Interviewer: The target is trehalose 6-phosphate phosphatase from Hyphomicrobiales: MRGVQKPPTLDLPAGQWALFLDIDGTLLEHASHPDAVFVSEELRGLLGNIEQRLGGALAFITGRSVSVADRLFHPLKLRVAGLYGLEHRLTPDGPVEVADAPADVAALADAIEAELGRNQVYIERKGPILAIHTRAAPHLLARATHLVEQALAQLPDGYRVILGNAGVELMPLEAAKGAAVRRFMTIPPFAGRRPVFLGDDAPDENGFEAINEAGGISIRIRPRGPTAAEYVLNDVSSAIGWLKANFETSPVP

The starting binder is a nanobody, numbered sequentially along its chain: QVQLVESGGGLVQPGGSLRLSCAASGITISINTVGWYRQAPGKQRELVARSSRDGTLNYADSVKGRFTISRDNDKSTVYLQMNSLKPEDTAVYYCNILFLDERYSELHSSWGQGTQVTVSS

A model of the two together, with the target as the first chain:
Amino acid sequence: MRGVQKPPTLDLPAGQWALFLDIDGTLLEHASHPDAVFVSEELRGLLGNIEQRLGGALAFITGRSVSVADRLFHPLKLRVAGLYGLEHRLTPDGPVEVADAPADVAALADAIEAELGRNQVYIERKGPILAIHTRAAPHLLARATHLVEQALAQLPDGYRVILGNAGVELMPLEAAKGAAVRRFMTIPPFAGRRPVFLGDDAPDENGFEAINEAGGISIRIRPRGPTAAEYVLNDVSSAIGWLKANFETSPVP
Amino acid sequence: QVQLVESGGGLVQPGGSLRLSCAASGITISINTVGWYRQAPGKQRELVARSSRDGTLNYADSVKGRFTISRDNDKSTVYLQMNSLKPEDTAVYYCNILFLDERYSELHSSWGQGTQVTVSS
């Protein structure tokens, strides 16, 4: 039964695995504002060690932009799919490839901000993606959701809305974590490996489905309701512990 | 897959009436937000009427009192009754459904192909 059991200890050599990681709610606890998170030296060190043990088959799959992910984890630079895959950096030293943006949602963002009040919620503008963060003002989630629904109906085909616990996002259909995972799996060093994906929220469900189709290991952090993920872990601390046990330190056969 | 097919458009004189229908397949309309939008040549698509999933009705100011949205859940059909039609109501009318994919907590939008309404002497 999916979503009710803890993930196994991985016994295969590191070179057989590809690892994909969400950031917020998976590696870092959620904060009241997305800029109020910290990345410890311990976490940076862990991810660097894992990347080396995997021969580079480690990538972030995140709703954050590539530049924000780089800033958070500086000086560590990993392969990353940012903005749910609208931005890709396929090698650590490579360029950031950006998908064509179908529409500028700035006017919709301005209208929503005016309706909600400038200082009531954080409205994040990520190119064609609009995110409303309500963790600091949970009573506004229903209103924010309604406004984003109205905005969706004003856009051409090819957009969707992600309904989160503490926020809501409007984005192009091309912004999909599953597609980002599949893209990495077509190139070295990921190709031919068994994928693993850890994520914590509604945007990650698309990624879990891609992992399951590939015969990989999907892990939902702090589950709330049904999930496509095969396994669950209770919290960020458990996710970090599992990563240490399986990728930083290998058991001796 | 969701499919929406509009019908009932046509040519009508000012003051006349039309009833638009939108037949939905592949979706349960009773739990979703449904609406009618219109687009005149050279203009942006605009809301005409919306029936939200919670039962709330919204109308554009230009059509209040003249247009009525309704739905027949058993027939999976959304209607727009248009009375007292004016030349400025001339447009292509589109049916829209906003539906929740609960598996992924995603809200999606689906549109019909549109039906032409022309109001002229």
């Amino acid at each position: 039964m999916r979503g009710v059991q803890k993930p196994p200890t991985l016994d295969l050599p590191a070179g057989q695995w590809a690892l994909f990681l969400d950031i917020d709610g998976t590696l870092l606890e959620h904060a009241s504002h997305p800029d109020a998170v910290f990345v410890s030296e311990e976490l940076r060190g862990l991810l660097g060690n894992i990347e080396q043990r995997l021969g580079g088959a480690l990538a972030f799959i995140t709703g954050r932009s590539v530049s924000v992910a780089d800033r958070l984890f500086h000086p560590l630079k990993l392969r990353v799919a940012g903005l749910y895959g609208l931005e890709h950096r396929l090698t650590p030293d490579g360029p950031v490839e950006v998908a064509d943006a179908p529409a500028d949602v700035a006017a919709l963002a301005d209208a929503i901000e005016a309706e909600l009040g400038r200082n009531q919620v954080y409205i994040e503008r990520k190119g064609p993606i609009l995110a409303i963060h309500t963790r600091a003002a949970p009573h506004l989630l229903a209103r924010a959701t309604h406004l984003v629904e109205q905005a969706l109906a004003q856009l051409p085909d090819g957009y969707r809305v992600i309904l989160g616990n503490a926020g809501v996002e409007l984005m192009p259909l091309e912004a999909a974590k599953g597609a980002a995972v599949r893209r990495f799996m077509t190139i070295p060093p990921f190709a031919g490996r068994r994928p693993v994906f850890l994520g914590d929220d509604a945007p990650d469900e698309n990624g879990f489905e891609a992992i399951n189709e590939a015969g990989g290991i999907s892990i939902r952090i702090r589950p709330r309701g049904p999930t496509a993920a095969e396994y669950v872990l209770n919290d960020v601390s458990s996710a970090i512990g599992w990563l240490k046990a399986n990728f930083e330190t290998s058991p001796v056969p | 897959q969701v499919q929406l097919v509009e019908s009932g458009g046509g040519l009508v004189q000012p003051g006349g009436s039309l009833r638009l229908s939108c037949a939905a397949s592949g979706i349960t309309i009773s739990i979703n937000t449904v609406g009618w939008y219109r687009q005149a040549p050279g203009k942006q698509r605009e809301l005409v009427a919306r029936s939200s999933r919670d039962g709330t009705l919204n109308y554009a100011d230009s059509v209040k009192g003249r247009f009525t949205i309704s739905r027949d859940n058993d027939k999976s059909t959304v209607y727009l009754q248009m009375n007292s039609l004016k030349p400025e109501d001339t447009a292509v009318y589109y049916c829209n459904i906003l539906f929740l994919d609960e598996r992924y907590s995603e809200l999606h939008s689906s549109w019909g192909q549109g039906t032409q309404v022309t109001v002229s002497s």

Designer: All structures and binding outcomes here are computed predictions, not measurements.

Interviewer: Would S105Q, in the binder's CDR3, be a step backward?

Designer: No, the prediction is more like standing still. Serine and glutamine both hydrogen-bond to the target's Leu163 backbone to backbone, which may explain why the side chain matters little. The starting sequence remains the working design.

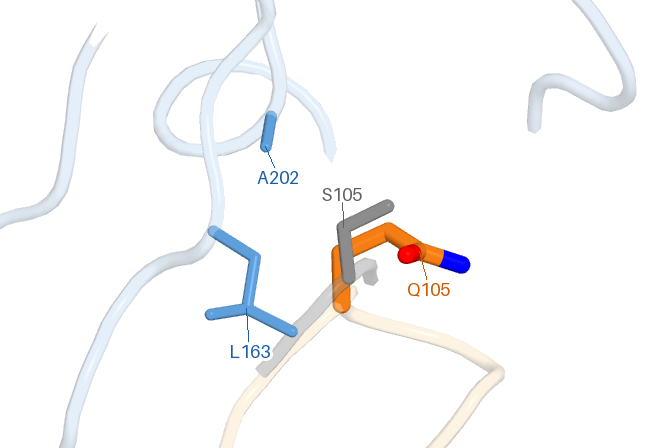
S105Q beside the target's Leu163 and Ala202, with the old side chain gray, the new one orange and target residues blue. Each close-up shows one of several predicted models, with close polar atoms joined by dashes; the text goes by what most predictions agree on, which may be fewer bonds.

Interviewer: How would binding shift with S105P?

Designer: It would probably not shift. Proline keeps the backbone bond and packs against the target's Ala202. The binder's Arg103 gains a salt bridge to target Glu209, but its Leu107 loses packing on target Val161. These may cancel, and serine stays.

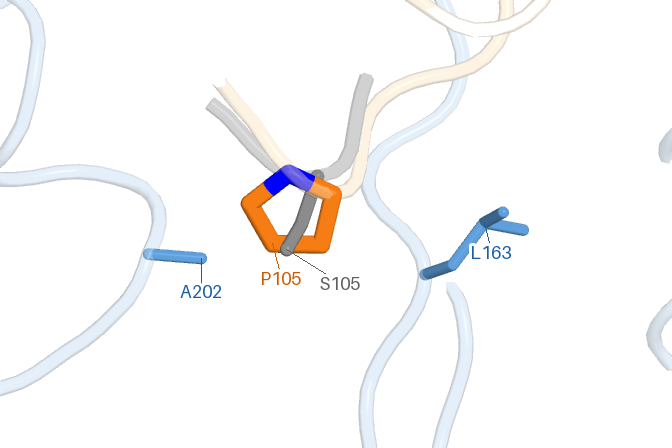
S105P with the target's Leu163 and Ala202.

Interviewer: Is the CDR3 variant L100D/R103Q/Y104E going to bind worse?

Designer: Yes, it is predicted to, and it has no reliable pose. Tyr104 had packed against the target's Glu205, Asn206 and Glu209, hydrogen-bonding to the last. Adding two acids and removing an arginine near that acidic patch plausibly causes repulsion. The variant is dropped.

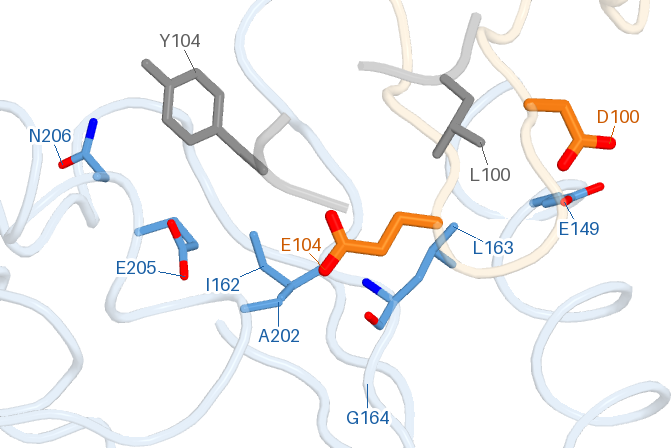
Y104E and L100D laid onto the earlier pose, near the target's Leu163, Glu205 and Asn206.

Interviewer: What is the net effect of L107I, also in CDR3?

Designer: A large predicted gain. Isoleucine keeps leucine's packing on the target's Glu149 and Val161 and its backbone bond to Val161, and it also reaches Leu163. Branching close to the backbone favors an extended chain, which may suit pairing with this target strand. This becomes the working design.

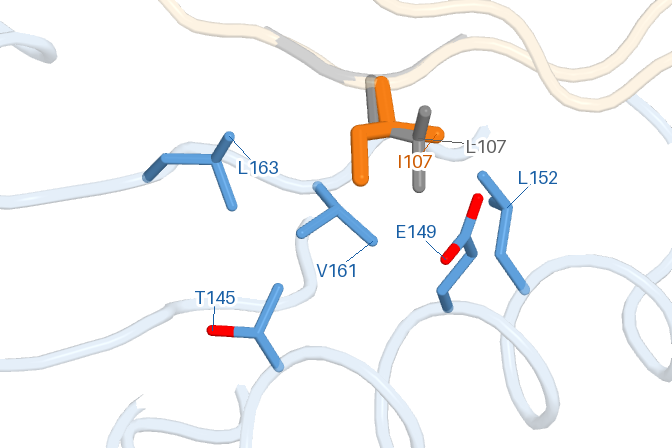
L107I among the target's Glu149, Val161 and Leu163.

Interviewer: Would N96L/Y104K/S105Q, all in CDR3, set the binder back?

Designer: No, it is a predicted step forward. Leu96 packs on the target's Ala153, which asparagine only grazed, and Gln105 adds packing on Ala202. Lys104 gives up tyrosine's contact with Glu205 but rests against Glu209, bringing positive charge to the acidic patch. No single substitution can take the credit, and all three are kept.

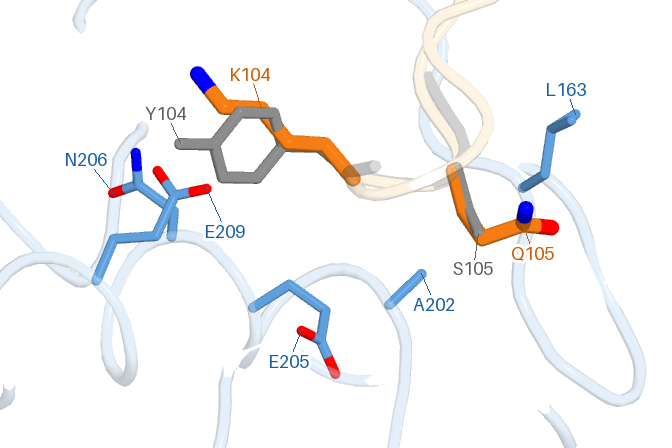
S105Q and Y104K near the target's Ala202, Glu205 and Glu209.

Interviewer: What happens to binding with D101N?

Designer: It would likely weaken sharply, and no trustworthy pose emerges. Asp101 makes no lasting contact with the target, so contacts don't explain this. Its charge might help hold CDR3 in shape, and it stays.

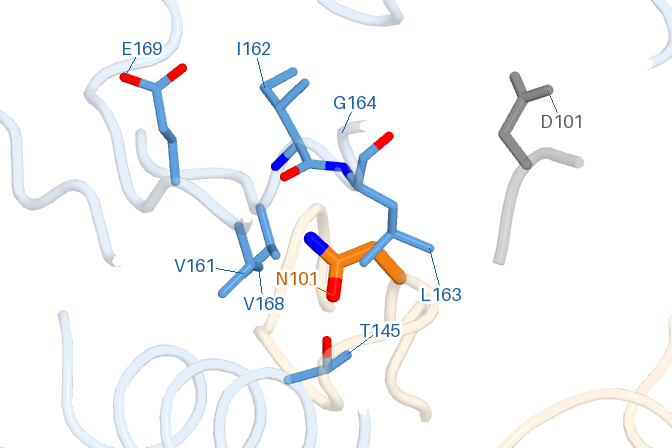
D101N laid onto the earlier pose, near the target's Ile162, Leu163 and Gly164.

Interviewer: Does T33M/R50K/L98H/R103H, spanning all three CDRs, bind worse?

Designer: Yes, by prediction. Met33 loses threonine's hydrogen bond to the target's Glu149, and Lys50 only brushes Gln150, where arginine packed. The binder's Gln105 and Trp111 also lose packing. His98 gains a hydrogen bond to Glu149, apparently too little to compensate, so nothing is kept.

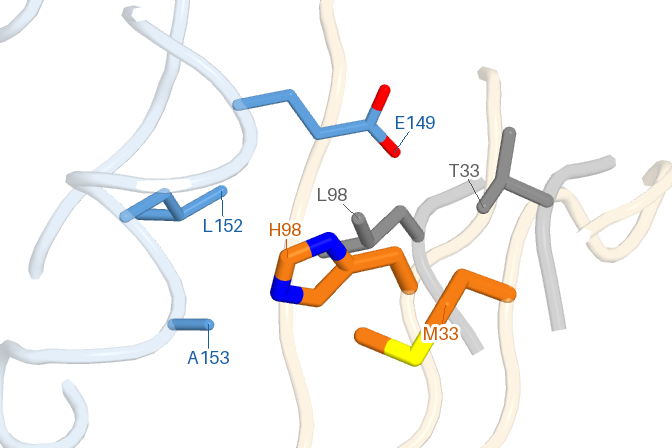
L98H and T33M with the target's Glu149, Leu152 and Ala153.

Interviewer: What is the net result of R103K/E106I/I107S?

Designer: A large predicted loss, with no dependable pose. Glu106 had formed a salt bridge with the target's Arg160, which isoleucine cannot do, and serine is too small and polar to replace Ile107's packing. Either could be responsible, and the working design stands.

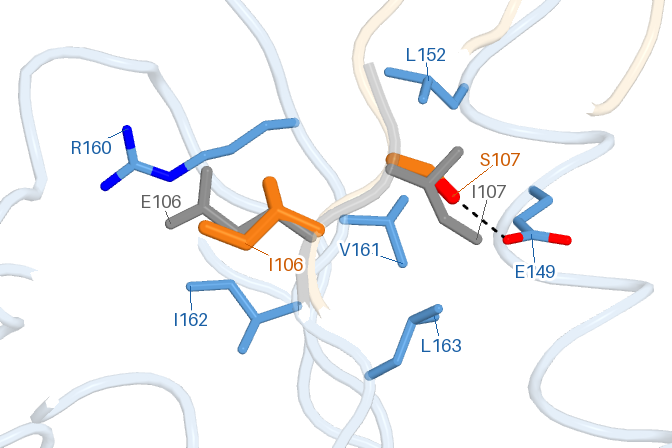
I107S and E106I along the target's strand from Arg160 to Leu163.

Interviewer: Would L96K be a step backward?

Designer: Yes, predicted binding worsens. Lysine still packs on the target's Ala153 and adds hydrogen bonds to the backbone of Leu152, Ala153 and Leu155. But the binder's Arg50 loses its packing on target Gln150, and framework Trp111 its packing on Ala153. The new bonds may not repay that and the cost of shielding a charge from water. Leucine stays.

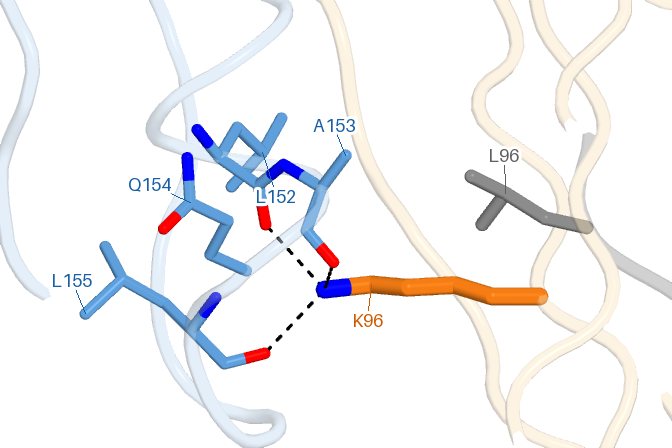
L96K beside the target's Leu152, Ala153 and Leu155.

Interviewer: How would binding move with T28D/I31E/T56S/L98Q?

Designer: It would probably strengthen. Gln98 trades leucine's packing on the target's Glu149 and Leu152 for a hydrogen bond to the Glu149 backbone. Ser56 in CDR2 grazes the target's His146, while Asp28 and Glu31 in CDR1 make no stable contact. The binder's Arg103 gains a salt bridge to target Glu205, though Leu96 loosens from Ala153. The gain belongs to the set, and all four enter the working design.

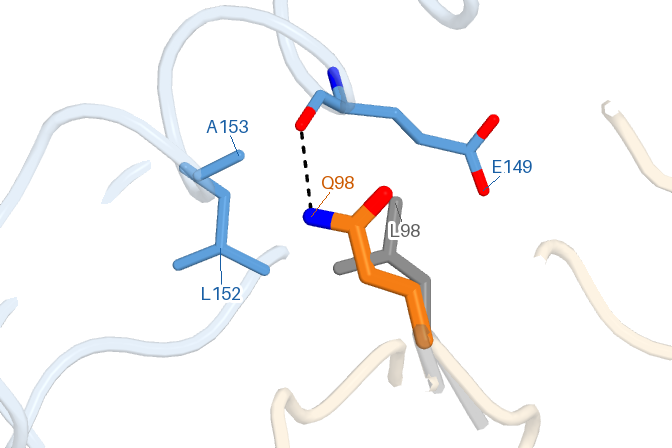
L98Q with the target's Glu149, Leu152 and Ala153.

Interviewer: Is R50T/R53K/L96Y/R103S going to bind less well?

Designer: Yes, far less well in the prediction. Three arginines lose their holds on the target: Arg50's packing on Gln150, Arg53's salt bridge to Glu149, and Arg103's bridges to Glu205 and Glu209 along with its packing on Pro226. Even lysine at 53 hardly reaches Glu149. Tyr96 packs on Ala153, but the set is discarded.

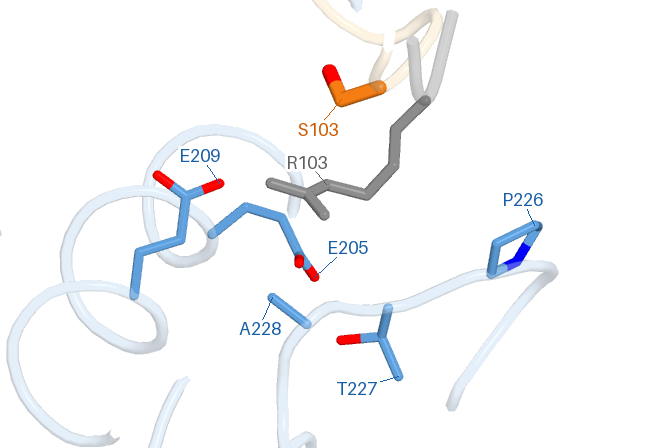
R103S near the target's Glu205, Glu209 and Pro226.

Interviewer: On balance, what does R53S/S56T/E106D/S109G do?

Designer: It gives a heavy predicted loss and no credible pose. Serine cannot replace Arg53's salt bridge to the target's Glu149. Aspartate keeps Glu106's charge but may be too short to bridge to target Arg160 and pack on Ile162. Their shares can't be separated, and none is kept.

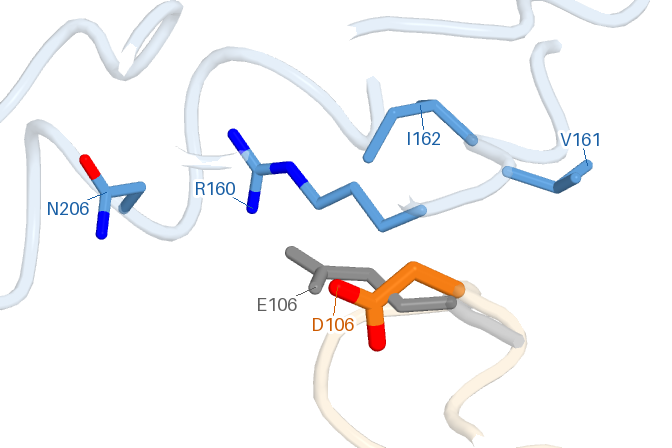
E106D near the target's Arg160 and Ile162.

Interviewer: Would S56T/L96N/Q98L/Q105R cost the binder ground?

Designer: Yes, binding is expected to worsen. Leu98 packs on the target's helix but gives up glutamine's hydrogen bond. Arg105 keeps the backbone bond to Leu163 yet loses Ala202, and the binder's Arg103 loses its bridge to target Glu205. The working design is unchanged.

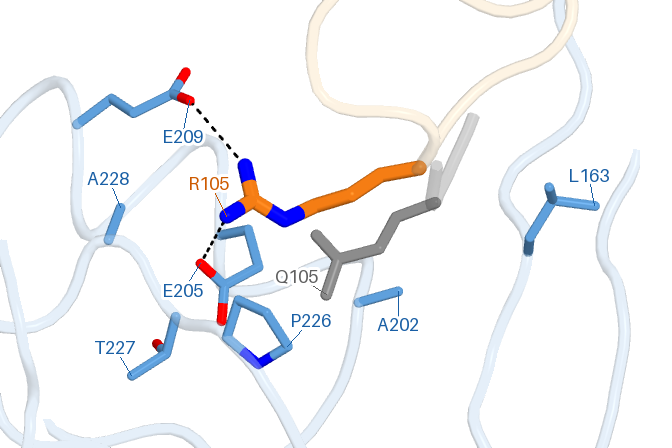
Q105R near the target's Leu163, Ala202 and Glu205.

Interviewer: How would binding respond to L96N/Q98L/L100I/Q105R?

Designer: It would likely weaken. Here Arg105 packs on the target's Leu163 and Ala202 and adds hydrogen bonds to the backbone of Leu163 and Gly164, while Lys104 bridges to Glu209. Yet Gln98's hydrogen bond and Arg103's bridge to Glu205 vanish again, hinting that they matter more than the additions. This set is dropped too.

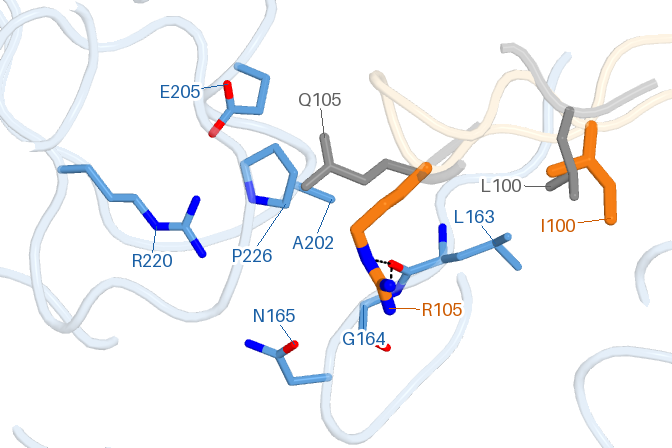
Q105R and L100I near the target's Leu163, Gly164 and Ala202.

Interviewer: Will R53N/Q98S/H108W/S109L bind worse?

Designer: Yes, far worse by prediction, with no convincing pose. Arg53 and Gln98 both held the target's Glu149, and their shorter replacements probably cannot. Bulkier residues at 108 and 109 may also crowd the target's Arg160 and Leu152. None carries forward.

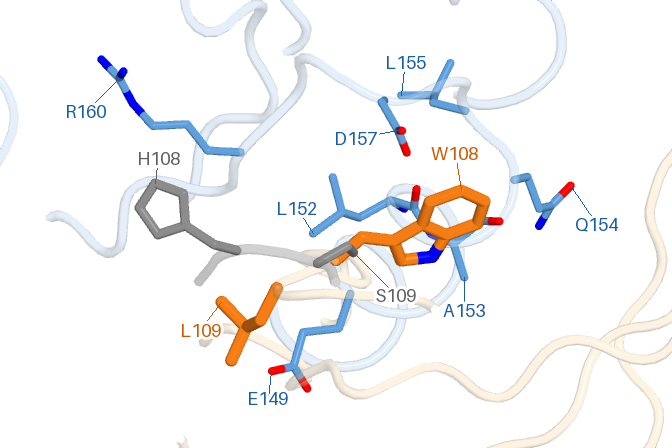
H108W and S109L laid onto the earlier pose, near the target's Leu152, Asp157 and Arg160.

Interviewer: What is the net effect of R50F, in CDR2?

Designer: A large predicted loss. Phenylalanine keeps the packing on the target's Gln150 and adds Ala153, so local contacts don't explain it. Farther off, Lys104 gains a bridge to target Glu209, but Arg103 loses its bridge to Glu205 and Glu106 its packing on Ile162, suggesting a subtle shift in pose. Arginine stays.

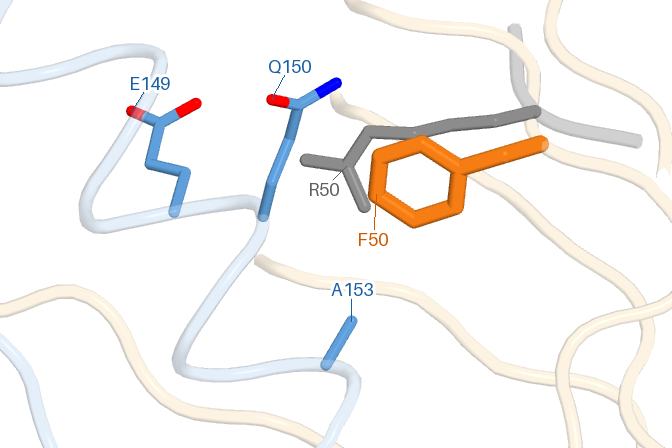
R50F with the target's Glu149, Gln150 and Ala153.

Interviewer: Which design is best overall?

Designer: The one carrying T28D/I31E/T56S/N96L/L98Q/Y104K/S105Q/L107I, predicted to bind far better than the start, with a confidently modelled interface: QVQLVESGGGLVQPGGSLRLSCAASGIDISENTVGWYRQAPGKQRELVARSSRDGSLNYADSVKGRFTISRDNDKSTVYLQMNSLKPEDTAVYYCLIQFLDERKQEIHSSWGQGTQVTVSS

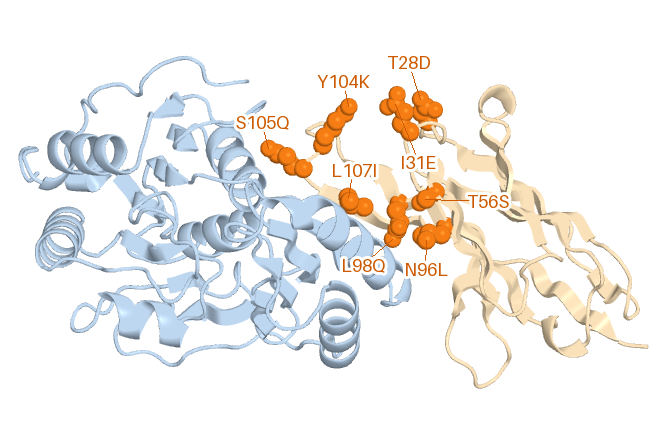
The final complex, with the target pale blue, the binder pale orange and side chains that differ from the start as orange spheres.

Interviewer: What does this target want from a binder?

Designer: The predictions favor a CDR3 that pairs with the target's strand at Val161 and Leu163 through the backbone of binder positions 107 and 105. Isoleucine at 107 is the clearest single gain, while 105 tolerates serine, proline or glutamine. Between them, the binder's Glu106 meets the target's Arg160.

Against the target's helix, they favor the binder's Arg50 on Gln150, Arg53 and Gln98 on Glu149, and framework Tyr37 and Trp111 on Ala153. Positive residues at 103 and 104 suit the target's Glu205 and Glu209. Several of these preferences rest on grouped substitutions, so they are less certain.

The predictions argue against acids facing that acidic patch, shortened salt-bridge partners, lysine at 96 and phenylalanine at 50. They also favor keeping the binder's Asp101, even though it has no steady contact with the target.